Nanobody variants against a bacterial DUF5678 domain-containing protein

Target, a DUF5678 domain-containing protein: MTDKKRFLEKNSILIKEFDRYVLEHPAFANKIPDNALVVMHLEGDDEFNNWAKETAQSVAEKDNPIVYVTITELKPVRSRIEKLKLELAA

Starting nanobody, numbered sequentially along the chain: EVQLVESGGGVVQPGRSLRLSCAASGFTLSDNYMHWVRQAPGKGLEWIGNIGLIGNPNYNPSLKSLVTISRDDSTNTLYLQMNSLRAEDTAIYYCARSPYFLKGDQSPGGLDYWGKGTLVTVSS

Co-folded model of the target and the binder:
Amino acid sequence: MTDKKRFLEKNSILIKEFDRYVLEHPAFANKIPDNALVVMHLEGDDEFNNWAKETAQSVAEKDNPIVYVTITELKPVRSRIEKLKLELAA
Amino acid sequence: EVQLVESGGGVVQPGRSLRLSCAASGFTLSDNYMHWVRQAPGKGLEWIGNIGLIGNPNYNPSLKSLVTISRDDSTNTLYLQMNSLRAEDTAIYYCARSPYFLKGDQSPGGLDYWGKGTLVTVSS
């Protein structure tokens, strides 16, 4: 239960990052087969990767090729502020 | 456990609008690709569209001008707004879940949970 919840949270985070990546790189989407189940892997996390693989295999149908996207590096969390203005109220 | 319950179906006159709801329990909608699919009497499944994890909607091109998919994360509810309904829109409407990225022209295959559907009848 706890491991399943942890894996589901990680999977959601990675898919959200992949959604953003594909929006920024629309030509990359052309490399993904139609009807593919895109399974997120994170390099160095064998436990998560095994869970993700097994889960996808249990739900894939005959016309759903399974494609693995392995994220080898994630950027660290940084501020998204591009511009700001500081004003003192006085 | 995981449940999807569609509601809002019924008999409506042509030209009217209708909003369908899909209440989800046992999982968080924004952690999954969520889909609307319909099946007209005697026909196969027709994909209407989906909404991705970051709120990015995608639509069947033939229905794009008639439908809007939205999600309310605070109530864990998926919506389908349909406008200018026609007799050919008579169908059972299903919401369905995928925990995976599904590109482009979405097949109904690969959806791991389906609601029982809500019937929409467009008739005078």

The structures and binding effects described here are computed, so they are plausible estimates from a model rather than measurements.

Step 1. What does Q106P, in the nanobody's CDR3, do to the starting sequence?

Result: Predicted binding is improved, and this variant becomes the parent sequence. Q106 only grazes target N35, and proline makes no lasting contact. Nearby, however, binder F101 gains a backbone hydrogen bond to target V38 while losing contact with V22, and binder K103 and D105 gain backbone bonds to target N35. Proline may help indirectly by restricting the loop's shape.

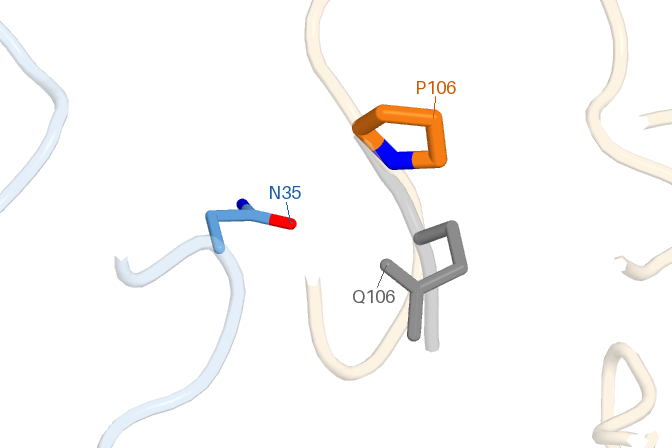
Q106P near target N35, with the old side chain gray, the new one orange and target residues blue. Each close-up shows one of several predicted models, with close polar atoms joined by dashes; the discussion ignores those that don't recur across predictions.

Step 2. How does the CDR2 mutation L53T fare?

Result: Predicted binding is greatly improved, so T53 joins P106 in the parent sequence. Leucine lies against S12, I15 and K16 of a target helix. Threonine keeps the K16 contact and a backbone hydrogen bond to target D19, and adds a side-chain bond to D19. A small hydroxyl-bearing residue seems well suited to this carboxylate.

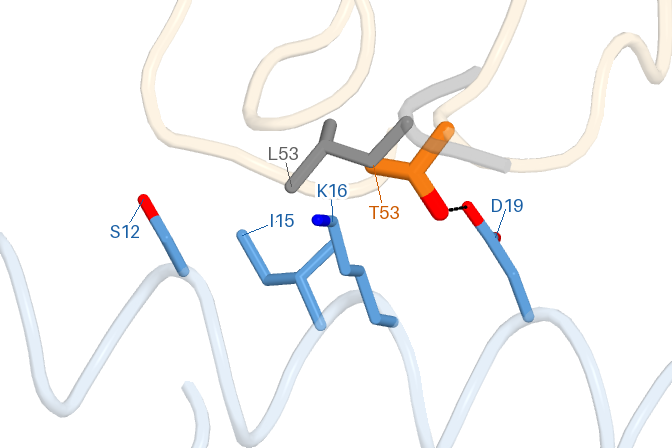
L53T beside target S12, I15, K16 and D19.

Step 3. What follows from K103D in CDR3?

Result: The mutation sharply reduces predicted binding. K103 hydrogen-bonds to the target backbone at A29 and I32, rests against I32 and D34, and forms a salt bridge with D34. Aspartate loses all of this and puts a negative charge near target D34, which probably repels it.

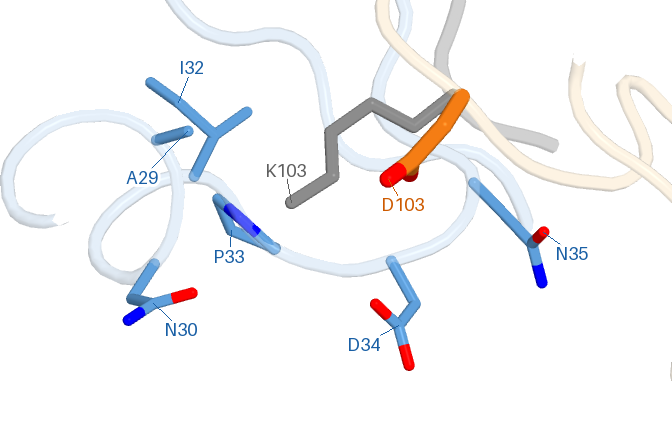
K103D with target A29, I32 and D34.

Step 4. What about K103G at the same position?

Result: Predicted binding is again greatly reduced. Glycine merely brushes target A36 and replaces none of lysine's interactions. Since it is uncharged, losing the lysine appears costly even without repulsion.

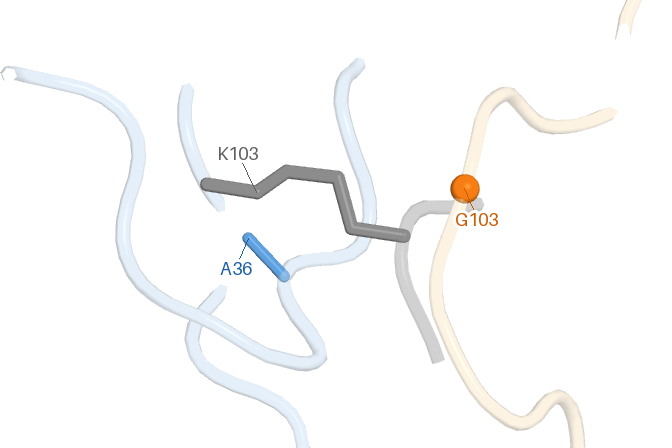
K103G near target A36, with the old binder overlaid on the new pose.

Step 5. How does G104Y, next along CDR3, compare with the parent sequence?

Result: There is a large reduction in predicted binding. G104 makes a backbone-to-backbone hydrogen bond with target D34, whereas tyrosine just leans against that residue. The bond may require a conformation that glycine adopts more easily.

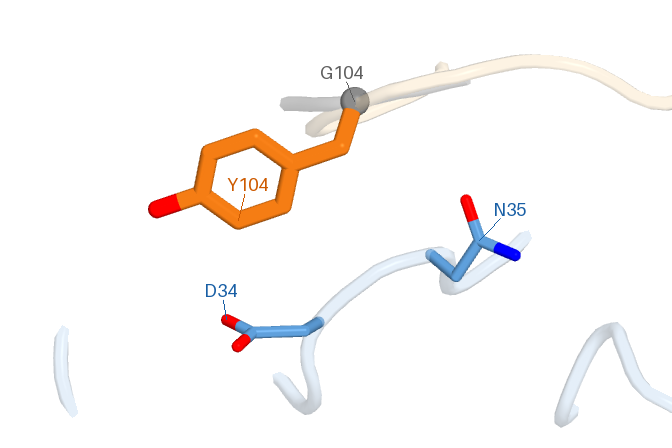
G104Y beside target D34 and N35.

Step 6. What is the effect of D31K in CDR1?

Result: Predicted binding is strongly reduced. Both residues touch target S12 and form a backbone hydrogen bond with it, but only aspartate makes a salt bridge with target K16. Replacing that attraction with a second positive charge is the likely cost.

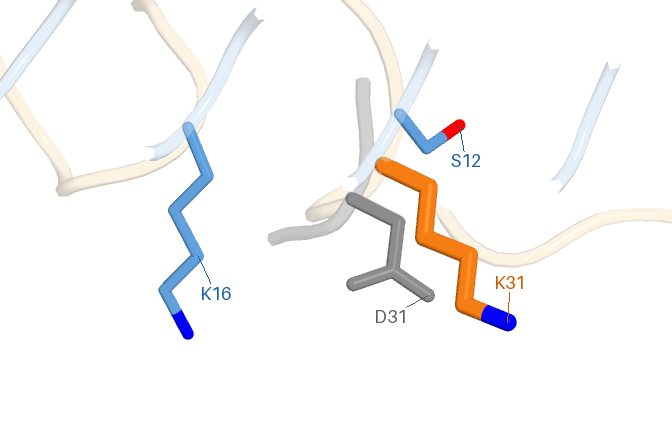
D31K with target S12 and K16.

Step 7. What happens with G109H in CDR3?

Result: Predicted binding is greatly reduced. Glycine skims target V59 and E61, while histidine contacts both more fully and hydrogen-bonds to E61. These gains do not explain the outcome, though the loss of the backbone bond between binder G104 and target D34 hints at a disturbed loop.

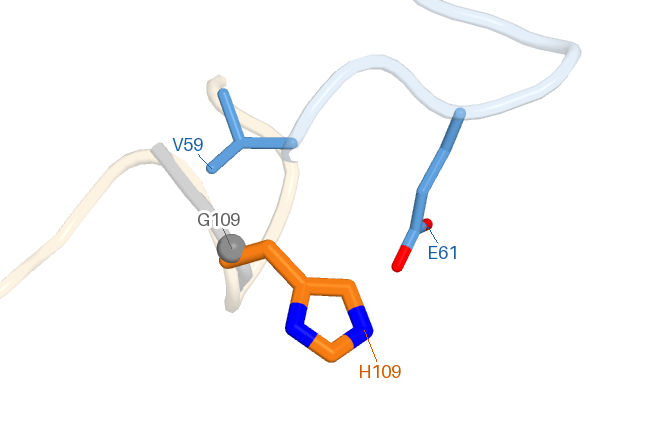
G109H near target V59 and E61.

Step 8. Where does the CDR1 mutation S30T leave the design?

Result: Predicted binding is essentially unchanged, and the parent sequence keeps S30. Either side chain makes only glancing contact with target K16, so the extra methyl group apparently has little to do.

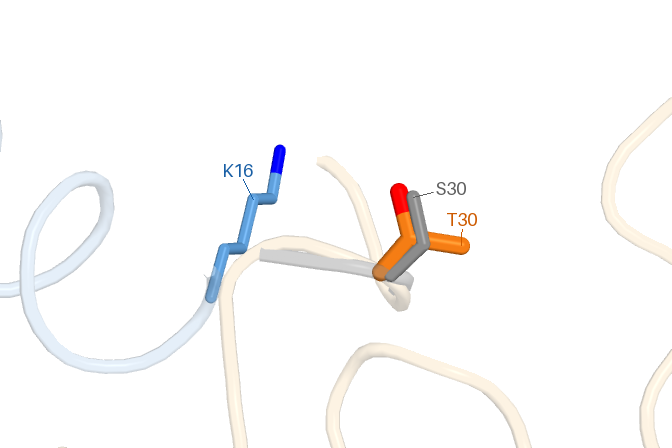
S30T beside target K16.

Step 9. What does N56E do in CDR2?

Result: It reduces predicted binding. N56 donates a hydrogen bond to target D19. Glutamate loses that bond and brings its own negative charge close to the aspartate, probably an unfavorable pairing.

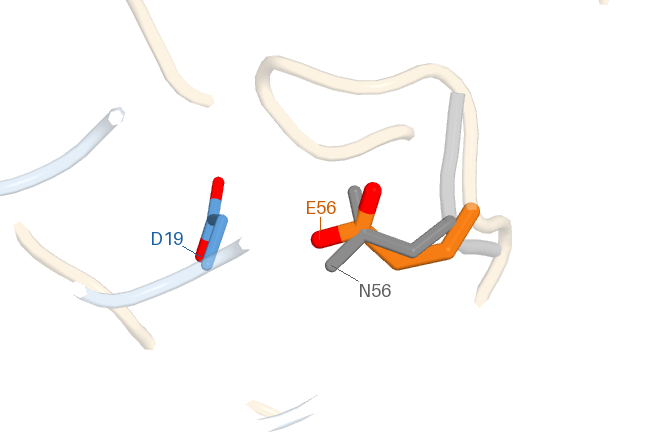
N56E near target D19.

Step 10. How does T53Y in CDR2 turn out?

Result: Predicted binding is reduced by a wide margin. Like the earlier leucine, tyrosine lies against target S12, I15 and K16 and keeps the backbone bond to D19, but lacks threonine's side-chain bond. Both comparisons suggest that a compact hydrogen-bond donor is worth more here than broader contact.

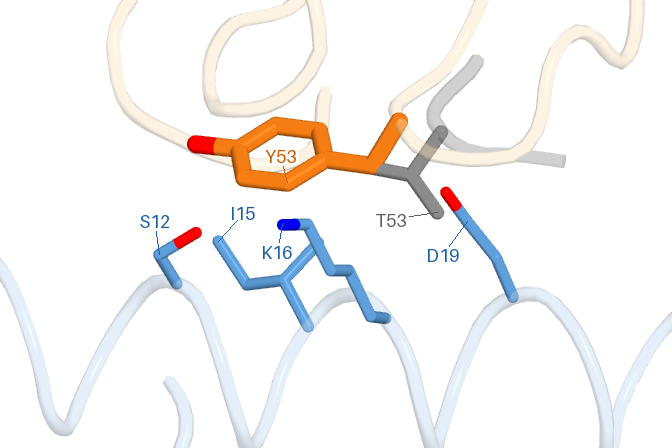
T53Y with target S12, I15, K16 and D19.

Step 11. What comes of N56R in CDR2?

Result: Predicted binding is about the same, and N56 stays. Arginine gives up the bond to target D19 and only brushes L23. That bond therefore seems dispensable, which points to charge repulsion as the trouble with N56E.

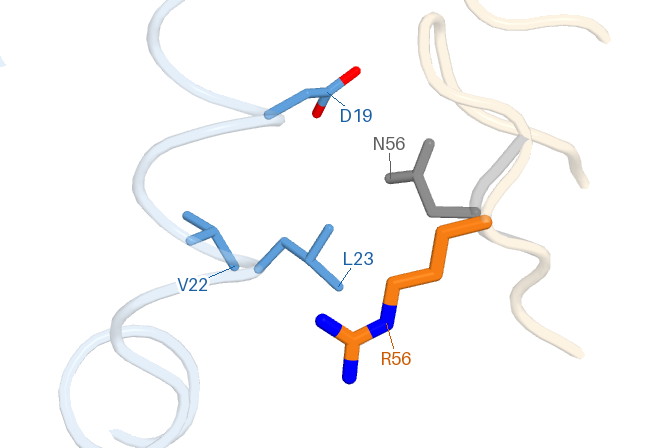
N56R near target D19, V22 and L23.

Step 12. How does the design respond to Y100M in CDR3?

Result: A large reduction in predicted binding follows. Y100 sits against target L37, A56 and V59, a hydrophobic patch between a strand and a helix. Methionine keeps L37 and A56 and reaches V39 but loses V59, while binder F101 loses contact with target V22 and I32. A flexible chain may brace this region less well than a ring.

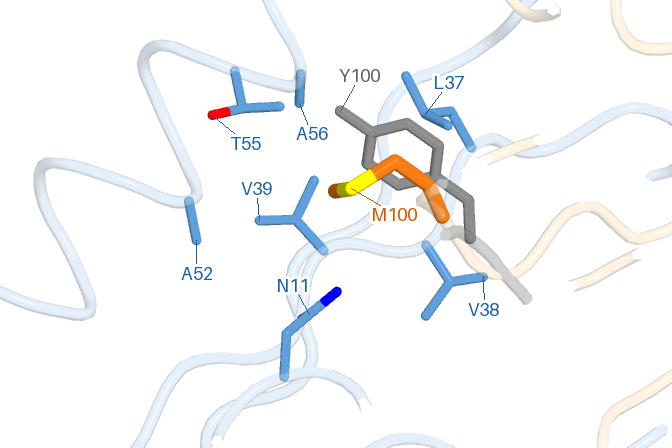
Y100M with target L37, V39 and A56.

Step 13. And Y100H?

Result: Predicted binding is greatly reduced here too. Histidine makes only faint contact with target L37, A56 and their surroundings, and binder F101 again loses target V22 and I32. This ring is probably too small and polar for the patch.

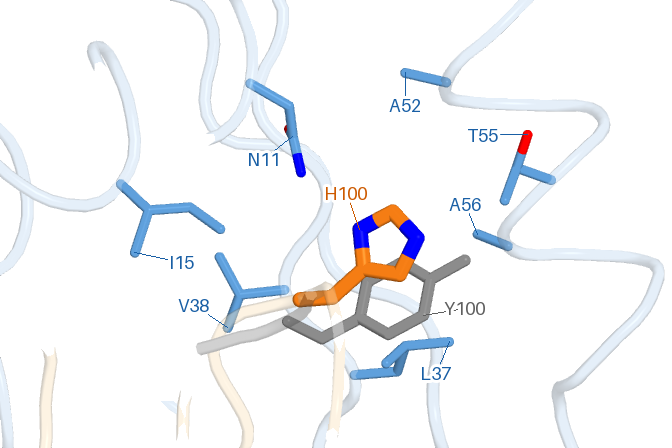
Y100H among target L37, V38, T55 and A56.

Step 14. What if the mutation is Y100W?

Result: This leaves predicted binding roughly unchanged, and the parent sequence retains Y100. Tryptophan covers target L37, V39, T55 and A56, giving up V59 while binder F101 keeps its contacts. Together, the variants suggest that position 100 needs a large aromatic side chain.

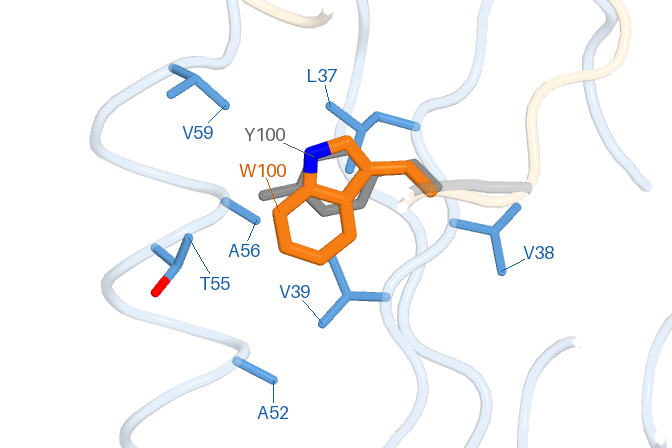
Y100W with target L37, V39, T55, A56 and V59.

Step 15. What is the outcome of F101L in CDR3?

Result: Predicted binding is sharply reduced. F101 nestles among target F18, V22, I32 and V38. Leucine keeps F18 and V38, including the backbone bond to V38, and picks up I15, but misses V22 and I32. The salt bridge from binder K103 to target D34 also disappears. The larger ring seems to fill this hydrophobic site and help position the loop.

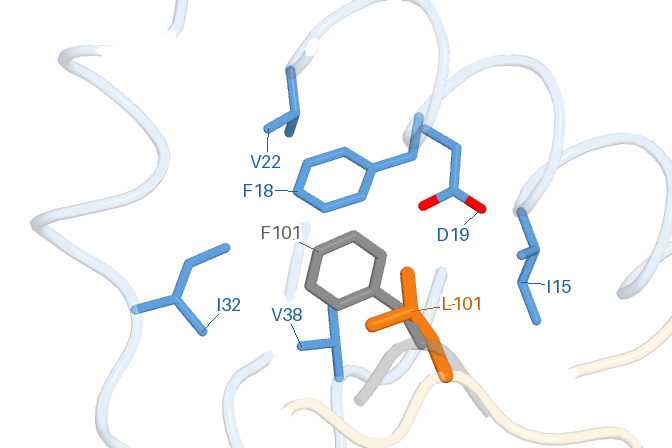
F101L among target I15, F18, V22, I32 and V38.

Step 16. How does N32Y in CDR1 fare?

Result: Predicted binding is improved, and Y32 enters the parent sequence. Asparagine has no persistent contact with the target, and tyrosine only grazes its L8 and S12. Such light contacts do not clearly explain the gain.

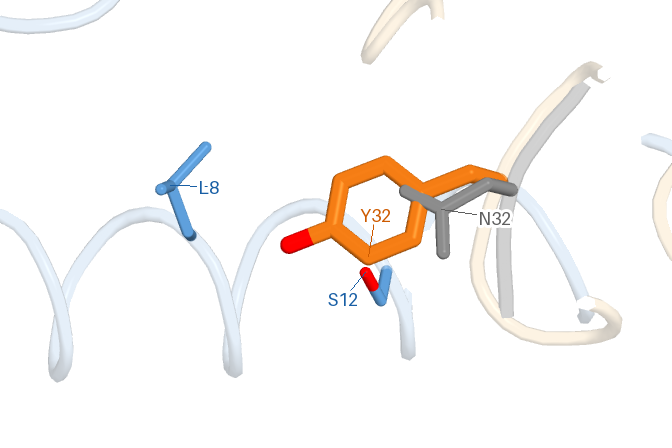
N32Y near target L8 and S12.

Step 17. What does K103E in CDR3 do to this parent sequence?

Result: It greatly reduces predicted binding. Glutamate skims target V22 and loses lysine's interactions with A29, I32 and D34, and binder G104 loses its backbone bond to target D34. Although longer than aspartate, glutamate likewise offers neither a positive charge nor a side-chain hydrogen-bond donor.

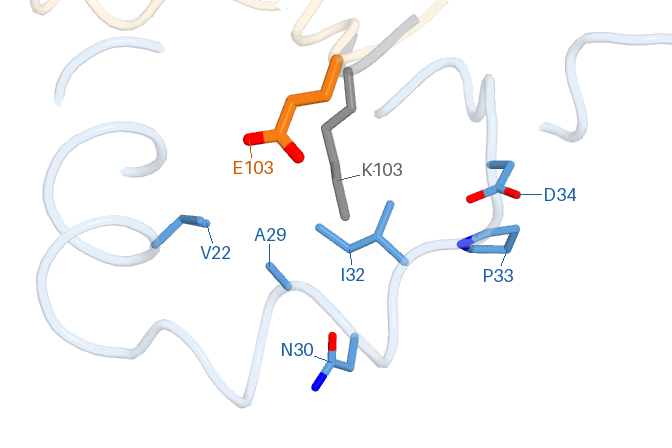
K103E with target V22, A29, I32 and D34.

Step 18. How does K103N compare with the parent sequence?

Result: Predicted binding is reduced, so K103 stays. Asparagine hydrogen-bonds to the target backbone at P33, N35 and A36 instead of A29 and I32, and cannot form the D34 salt bridge. The substitute bonds may explain why it costs less than glycine or either acid.

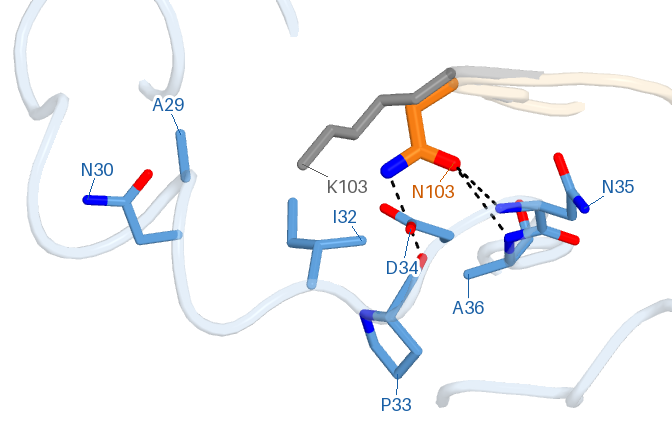
K103N with target A29, I32, P33, D34, N35 and A36.

The best design in the series carries N32Y, L53T and Q106P, and its predicted binding is greatly improved over the start, with a confidently modelled interface.

Its sequence is: EVQLVESGGGVVQPGRSLRLSCAASGFTLSDYYMHWVRQAPGKGLEWIGNIGTIGNPNYNPSLKSLVTISRDDSTNTLYLQMNSLRAEDTAIYYCARSPYFLKGDPSPGGLDYWGKGTLVTVSS

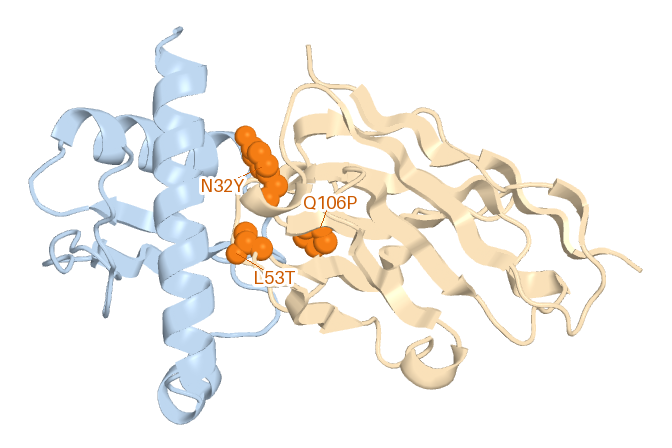
The final complex, with the target pale blue, the binder pale orange and side chains that differ from the start as orange spheres.

The predictions favor a binder whose CDR3 covers the target's hydrophobic surface with large aromatic rings: tyrosine or tryptophan at 100 against target L37 and A56, and phenylalanine at 101 among target F18, V22, I32 and V38. Around these they favor complementary polar groups, with binder K103 meeting target D34 and the nearby backbone, binder D31 meeting target K16, and the small hydroxyl-bearing T53 of the binder meeting target D19. Binder P106 and Y32 also help despite little direct contact, while S30T and N56R are tolerated.

The predictions disfavor acidic residues at binder positions 56 and 103, lysine at 31, bulky residues at 53, and smaller or nonaromatic replacements at 100 and 101. Binder G104 and G109 are best left as glycine, since the larger residues tried there touch the target yet greatly reduce predicted binding.